# Fitting a minibinder to a Burkholderia DUF3846 protein

This site on the DUF3846 domain-containing protein from Burkholderia posed a mixed chemical problem. An exposed strand edge offered backbone hydrogen bonds, while the helix beside it presented hydrophobic side chains among charged ones. A binder had to cover the greasy parts without stranding polar groups away from water.

The target sequence, possibly one domain of the protein: MVEVVRVNAQRETLALEGLTEFEILRALQNAVGGYIQVLRLRDGSIMVANEDGDIRNLPYNALASGLAGDQIVGDVVVMSDAEMRKYMGD

The starting 90-residue minibinder: MRRRKMKKLKIEEIKRKPLKYKGKDYVSFRLILKENVSHEDFEELKSEVNEIDDDIEVNIARIRGGPPQIYIFVPKDKAEEVLKIIKEKS

The predicted pose of the binder on its target:
């Protein structure tokens, strides 16, 4: 299940089924509020975060930081490795 | 230079795939880079590609700990023009 994990700790399903490659990228960008960066988590799952989220303007995301074991800011998308391969076309 | 010449892209691979979307033929380019690219240089590439057709999708996905991938989704009849720009910038 692909989820948006928000700074306020709410989790929402992000529906990617049936979308083209560019619509998927657009949906990910809209969810994080800009161009994306991709992180592989220790459990093998994938986190998609704002590429500029390391700058000081986005608020700390405690839930995402706990998942990543690292300081994460802004809203993020979390998916399995299988979902990454399915939707991002590796 | 427009203001100054952008840094040349260090491209490891250009993947090209045909794609049909809503009954029309497109080409998906994925540029796998050897090193990171600045936001300024990416935006210059996007601007030049969009001079061909404003509706061409040009996006970037950065990978933490690795170089980015640039995605270009273009109507088939404009794909060779886009490829020419990519090669001029590399």
């Amino acid at each position: 299940m692909v989820e948006v994990v928000r700074v306020n700790a709410q989790r929402e399903t992000l529906a990617l089924e049936g979308l083209t490659e560019f619509e998927i990228l657009r949906a990910l960008q809209n969810a994080v509020g800009g161009y994306i960066q991709v992180l592989r988590l220790r459990d093998g799952s994938i986190m998609v975060a704002n590429e500029d989220g390391d700058i000081r303007n986005l608020p700390y995301n405690a839930l995402a930081s706990g998942l990543a074991g690292d300081q994460i800011v802004g809203d993020v998308v979390v998916m399995s490795d299988a979902e990454m391969r399915k939707y991002m076309g590796d | 230079m427009r203001r100054r010449k952008m840094k040349k892209l260090k491209i490891e691979e250009i993947k090209r795939k045909p794609l049909k979307y809503k009954g029309k033929d497109y080409v998906s380019f994925r540029l796998i880079l050897k090193e990171n690219v600045s936001h300024e240089d990416f935006e210059e590439l996007k601007s030049e590609v969009n001079e061909i057709d404003d509706d061409i999708e040009v996006n970037i996905a950065r990978i933490r700990g690795g170089p980015p991938q640039i995605y270009i989704f273009v109507p088939k009849d404009k794909a060779e023009e886009v490829l020419k720009i990519i090669k001029e910038k590399s």

All structures and binding outcomes here came from calculation, and none was measured. Each round altered the working design, meaning the best binder up to that point.

## The strand-edge loop and the second strand

Round 1 tried R64H. The binder's Arg64, in a loop, paired its backbone with target Val38, lay against target Leu39 and formed a salt bridge with target Asp70. The change was predicted to be harmless but no gain, so arginine stayed. Histidine retained only the backbone bond, while binder Ile63 picked up contact with target Val38. The salt bridge therefore seemed dispensable, or was offset by the new packing.

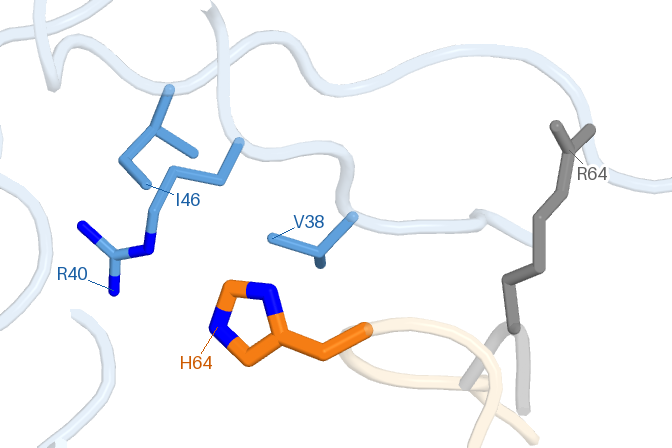
R64H near target Val38, Arg40 and Ile46, with the old binder laid onto the new pose, the old side chain gray, the new one orange and target residues blue. The close-ups each come from a single predicted structure, whose polar contacts are dashed; the text goes by what most predictions agree on, which may be fewer bonds.

In round 2, F29Y added a hydroxyl to a second-strand residue that had no lasting contact with the target. The modelled interface improved, and Tyr29 entered the working design. The tyrosine made no lasting contact either, so the contacts did not explain the gain.

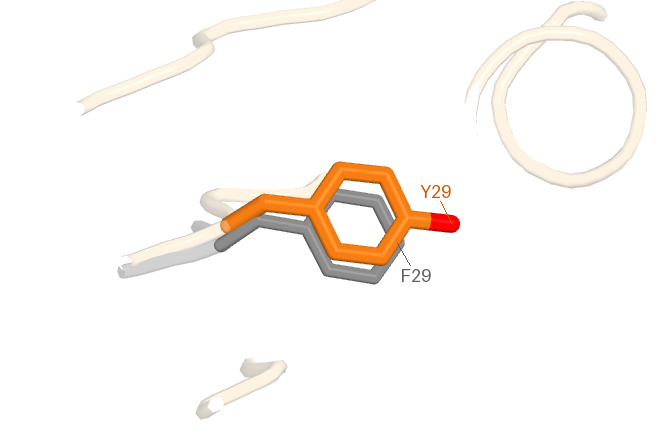
F29Y in the binder, with no target residue near enough to draw.

## The sheet facing the target helix

Round 3 reversed a charge on the third strand with E57K, where the binder's Glu57 had formed a salt bridge with target Arg26. Predicted affinity was much lower, and the change was dropped. The variant could not be placed reliably on the target. Repulsion between the lysine and that arginine was a plausible cause.

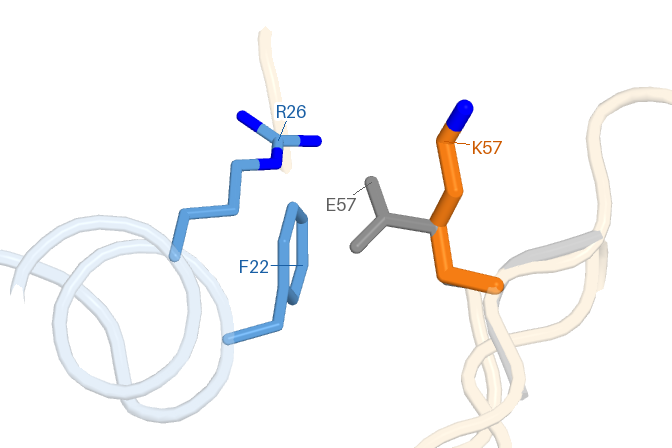
E57K beside target Phe22 and Arg26, with the variant laid onto the earlier design's pose.

Round 4 combined E57D, shortening that same partner of target Arg26, with Y71W on the fourth strand, where tyrosine had rested on target Leu25. The calculation strongly disfavored the pair, and neither was kept. Binder Asp57 preserved the salt bridge, Trp71 touched target Glu21 and Leu25, and binder Lys46 gained a hydrogen bond to target Tyr35. However, the binder's Tyr21, Arg30 and Ile60 lost their respective links to target Glu23, Asp90 and Tyr35. That suggested a wider shift in fit, which this round could not assign to either change.

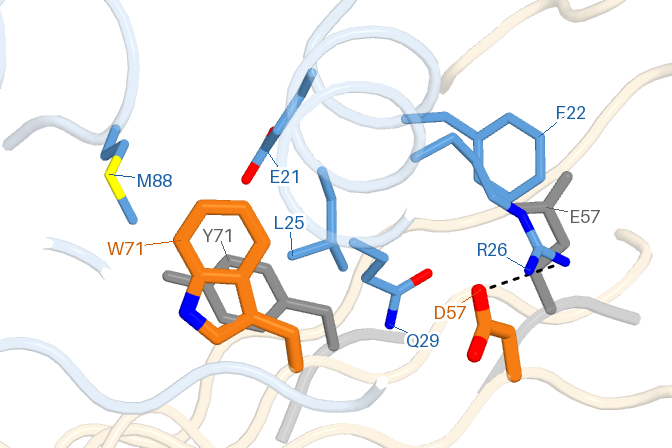
Y71W and E57D among target Glu21, Phe22, Leu25, Arg26, Gln29 and Met88.

Round 5 made Y71W alone, again replacing the ring against target Leu25. The modelled interface deteriorated sharply, so tyrosine remained. Tryptophan reached target Glu21 as well as Leu25, while binder Tyr21 lost its hydrogen bond to target Glu23. The larger ring apparently fitted this version of the binder poorly, and could by itself have accounted for the previous result.

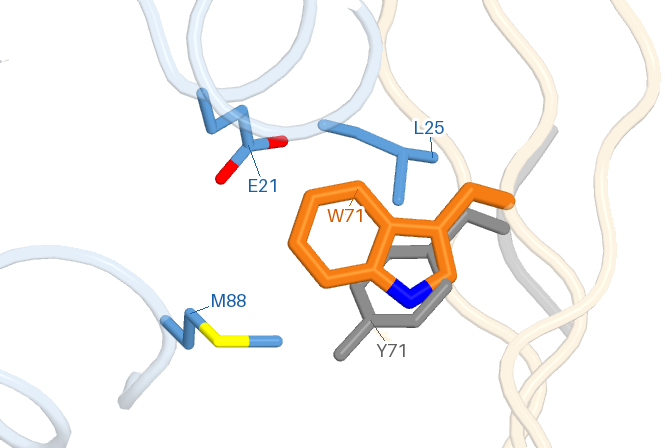
Y71W with target Glu21, Leu25 and Met88.

The change in round 6 was I60F, at a third-strand isoleucine that leaned on target Tyr35. It was predicted to be very harmful and was discarded. No dependable arrangement of the complex emerged. Two aromatic rings can pack well together, but the rigid phenyl group may have needed more room than this spot offered.

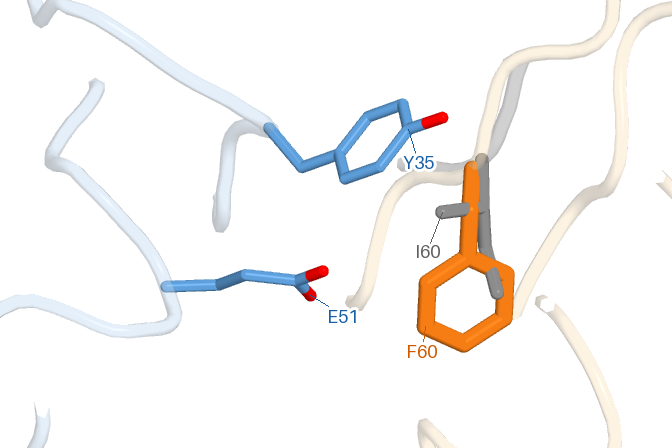
I60F near target Tyr35 and Glu51.

Round 7 paired E57K with F73Y. The binder's Glu57 had bridged to target Arg26, and its fourth-strand Phe73 had covered target Glu21 and Phe22. Predicted affinity fell far below that of the working design, which stood. The calculation again found no trustworthy placement. Since E57K had done the same alone, little could be inferred about the added hydroxyl.

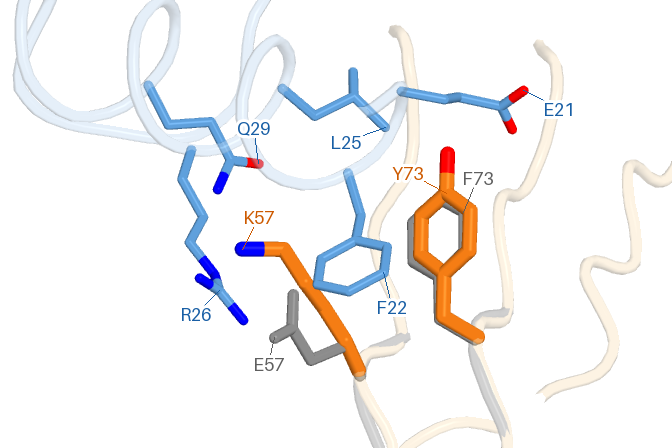
E57K and F73Y near target Glu21, Phe22, Leu25 and Arg26, with the variant laid onto the earlier design's pose.

Round 8 tested R30K on the second strand. The binder's Arg30 had formed salt bridges with target Glu21 and Asp90 and hydrogen bonds to the backbone of target Met88 and Gly89. Lysine was heavily disfavored by the calculation and was not adopted. Of those links it held only the one to Glu21. Binder Tyr21 and Ile60 also lost their contacts with target Glu23 and Tyr35, and binder Arg62 its backbone bond to target Ile36. Positive charge alone seemed insufficient, probably because arginine's flat guanidinium can reach several separated acceptors that lysine's compact amine cannot span.

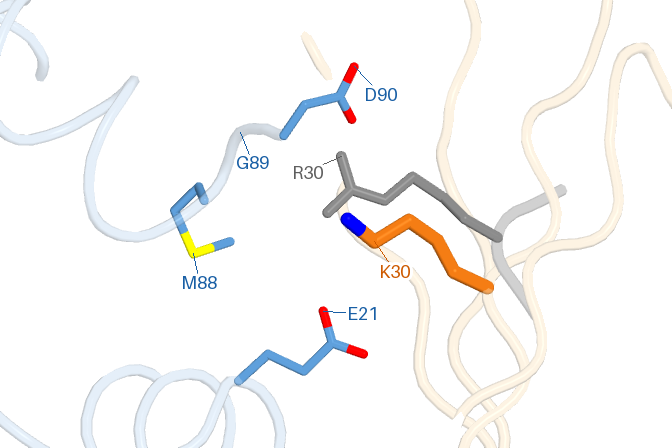
R30K with target Glu21, Met88, Gly89 and Asp90.

## The hydrophobic middle

Round 9 brought L45F and A61V together. The binder's Leu45, in the first helix, had no persistent target contact, while its third-strand Ala61 touched target Ile36. The modelled interface improved greatly, and both changes were carried forward. Phe45 still lacked a target partner, and Val61 stayed on target Ile36. Binder Asn59 gained contact with target Tyr35, although binder Tyr21 lost its hydrogen bond to target Glu23. Valine suits strands and may have filled the space better, while phenylalanine may have adjusted the binder's own packing. Neither was tested alone, so the credit belonged to the pair.

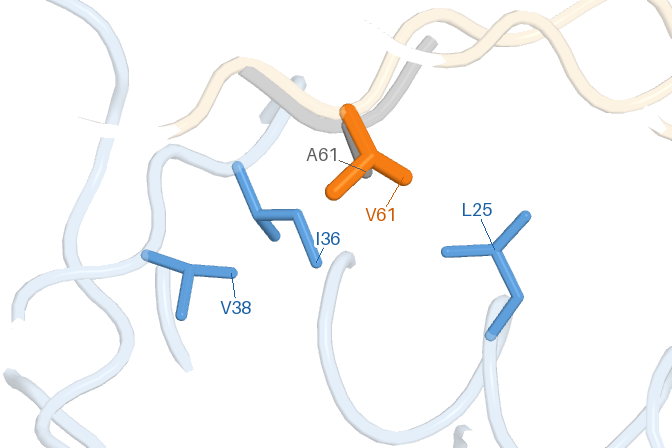
A61V beside target Leu25, Ile36 and Val38.

Round 10 applied Y71W to this working design, whose Tyr71 touched target Leu25 and Met88. Predicted affinity was higher, and tryptophan was kept. It held both contacts and added target Glu21. The same change had been strongly disfavored in round 5, and only L45F and A61V separated the two backgrounds. That pair presumably altered the fit enough for the broad indole to lie against the methionine as well.

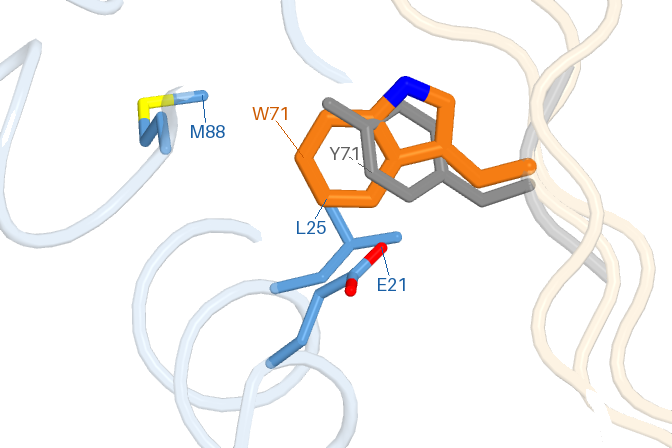
Y71W in the binder carrying Phe45 and Val61, with target Glu21, Leu25 and Met88.

## Polar contacts along the strand edge

Round 11 made N59F and R62L on the third strand. The binder's Asn59 had touched target Leu25, Gln29 and Tyr35, hydrogen bonding to the glutamine. Its Arg62 had paired with the backbone of target Ile36 and Val38, lain along target Gln37 and Glu51, and formed a salt bridge with the latter. Together the changes were predicted to be severely harmful, and both were set aside.

Phe59 spread over target Phe22, Leu25, Arg26 and Gln29 without the hydrogen bond, and Leu62 kept everything except the salt bridge. Binder His39 and Glu43 gained contacts with target Tyr35, while binder Lys15 let go of target Asp90. Extra hydrophobic surface probably failed to repay the lost polar pairings, though either change could have dominated.

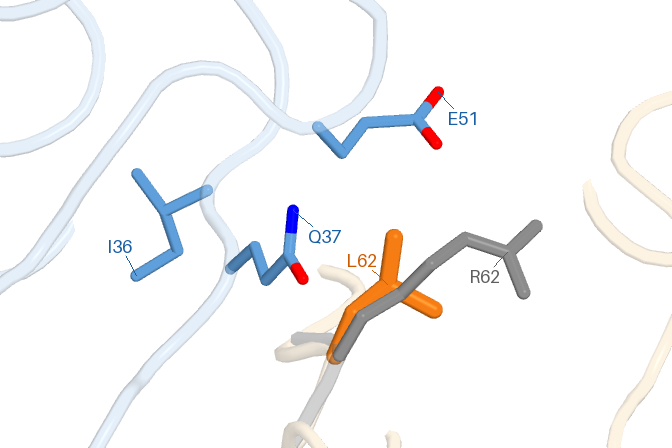
R62L with target Ile36, Gln37 and Glu51.

In round 12 the changes were R30Y and R64N. The binder's Arg30 had engaged target Glu21 and the backbone of target Met88 and Gly89, while its Arg64 contacted target Gln37, Val38, Leu39 and Asp70. The modelled interface deteriorated badly, leaving both arginines in place.

Tyr30 merely rested against target Glu21. Asn64 kept target Val38 and Leu39 and bonded to the backbone of target Arg40, but lost the other partners. Binder Ile63 gained target Val38, whereas binder Lys15, Ser28 and Arg62 lost contacts with target Asp90, Glu21 and Gln37, respectively. Rounds 1 and 8 made removal of Arg30 the likelier cause, without isolating it.

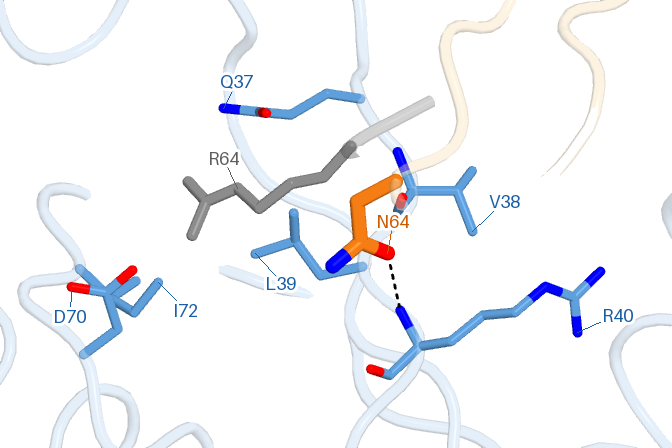
R64N among target Gln37, Val38, Leu39, Arg40, Asp70 and Ile72.

## The binder's helices and the neighboring strand

Round 13 introduced L83Y in the second helix, where leucine had made no regular contact with the target. Predicted affinity was essentially unchanged, and the working design kept leucine. Tyrosine found no target partner either, consistent with a position outside the interface.

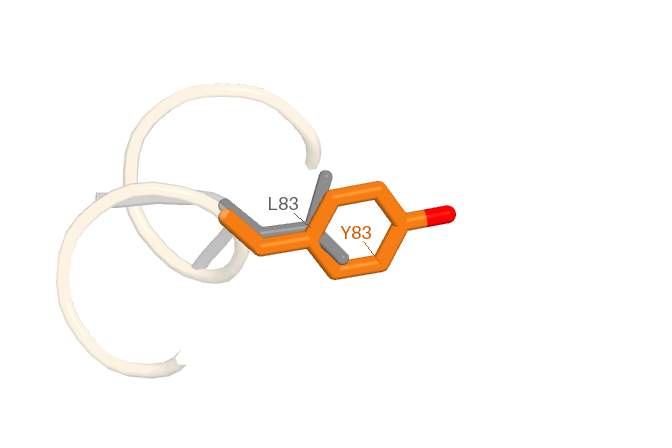
L83Y in the binder, with no target residue within drawing range.

Round 14 joined H39N to V61M. The binder's His39, in the first helix, had only grazed target Glu51, and its Val61 sat on target Ile36. The calculation disfavored this combination by a wide margin, and it was abandoned. Asn39 brushed target Glu51 and Asp52, Met61 reached target Val38 in addition to Ile36, and binder Asn59 lost target Tyr35. The longer methionine may have crowded the paired strands, but a cost from replacing histidine could not be excluded.

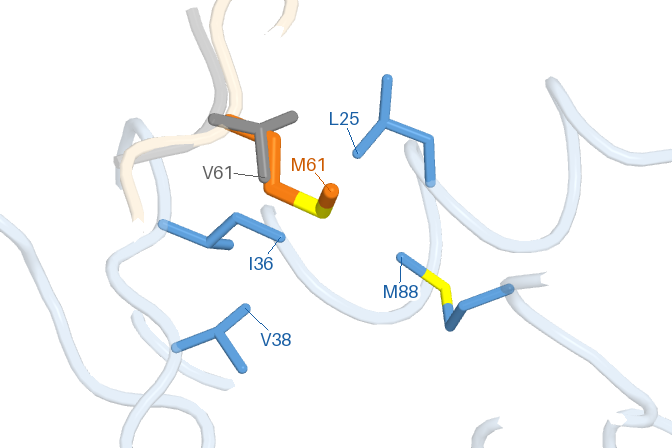
V61M with target Leu25, Ile36, Val38 and Met88.

Round 15 tried E43K at a first-helix glutamate in marginal contact with target Tyr35. The change was predicted to be harmful, so glutamate stayed. Lysine had no stable contact with the target. Losing so faint an interaction hardly explained the result, and altered charge balance within the binder was only a possibility.

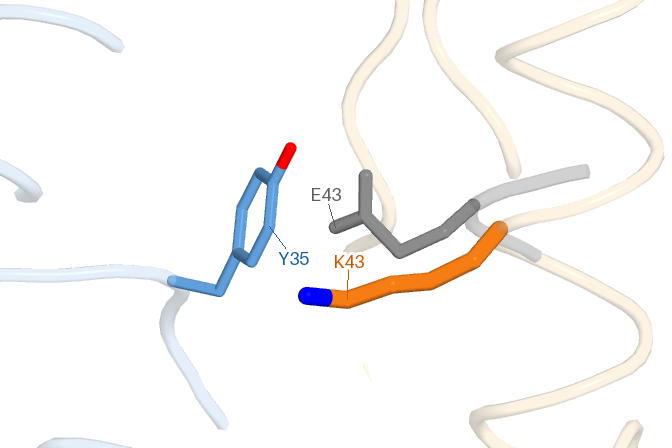
E43K near target Tyr35.

## Around the target's Phe22

Round 16 made E57D alone, where the binder's Glu57 lay against target Phe22 and bridged to target Arg26. The calculation favored it, and aspartate joined the working design. Asp57 kept the Phe22 contact but lost the salt bridge, while binder Lys46 gained a hydrogen bond to target Tyr35. The bridge thus appeared unnecessary. A shorter acid may have let the surfaces settle together while avoiding the repulsion suspected for lysine.

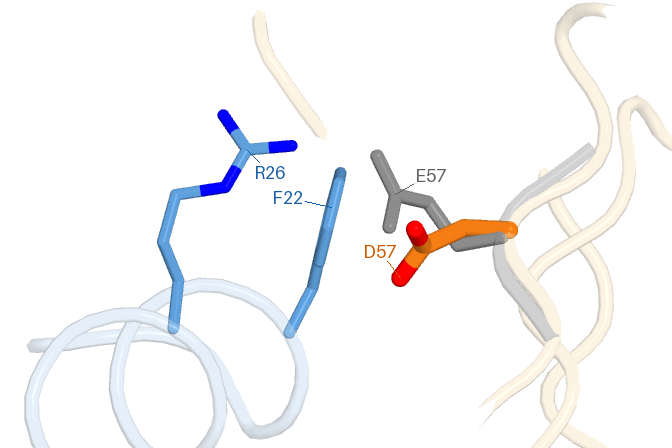
E57D beside target Phe22 and Arg26.

Round 17 tested F73I, replacing a binder ring that spanned target Glu21, Phe22 and Leu25. Predicted affinity was far lower, and phenylalanine was retained. Isoleucine touched only target Phe22, and binder Leu19 and Lys46 lost their contacts with target Thr20 and Tyr35. The smaller, branched side chain probably could not cover the helix face as the flat ring had.

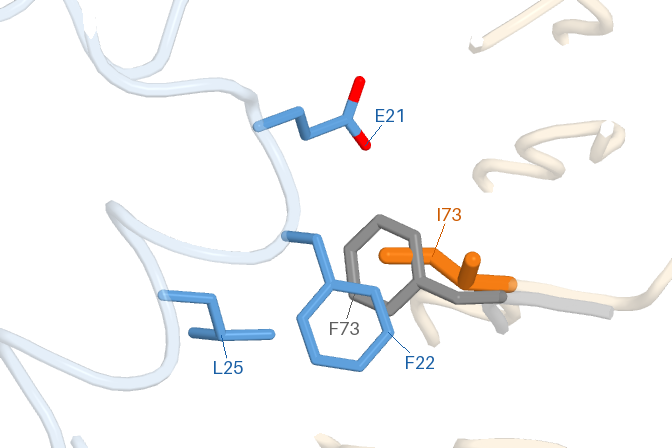
F73I with target Glu21, Phe22 and Leu25.

## The interface as a whole

The best design came from round 16 and carried F29Y, L45F, E57D, A61V and Y71W. Its interface was modelled with confidence, and its predicted affinity was far higher than the starting binder's.

Its sequence: MRRRKMKKLKIEEIKRKPLKYKGKDYVSYRLILKENVSHEDFEEFKSEVNEIDDDIDVNIVRIRGGPPQIWIFVPKDKAEEVLKIIKEKS

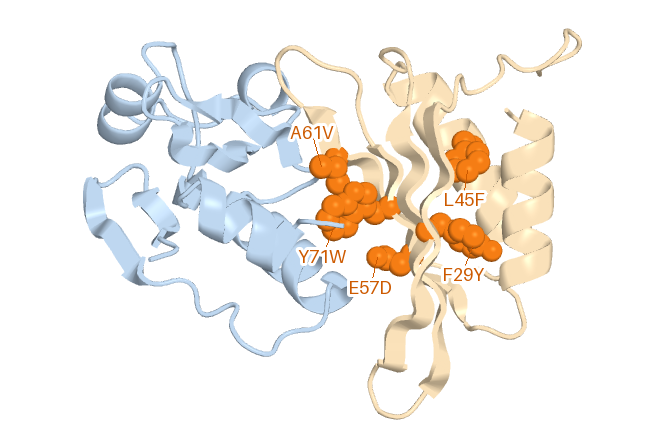
The final complex, with the target pale blue, the binder pale orange and side chains that differ from the start as orange spheres.

The predictions favored a binder that paired with the target's strand edge at Ile36 and Val38 through the backbone of binder positions 62 and 64. Beside that pairing, they favored compact hydrophobic side chains: binder Ile60 on target Tyr35, and binder Val61, introduced with Phe45, on target Ile36. The target helix bearing Glu21, Phe22 and Leu25 was best covered by aromatic rings, namely binder Phe73 and, once Phe45 and Val61 were present, Trp71.

Around this center, the predictions favored arginine at binder position 30, linking target Glu21 to the backbone of target Met88 and Gly89, and a short acid at binder position 57. Binder Asn59 and Arg62, facing target Gln29 and Glu51, were preferred to a hydrophobic pair, whereas position 64 tolerated histidine. The binder changes they advised against were lysine at 30, 43 or 57, phenylalanine at 60, methionine at 61 together with asparagine at 39, and trading the ring at 73 for a smaller branched side chain.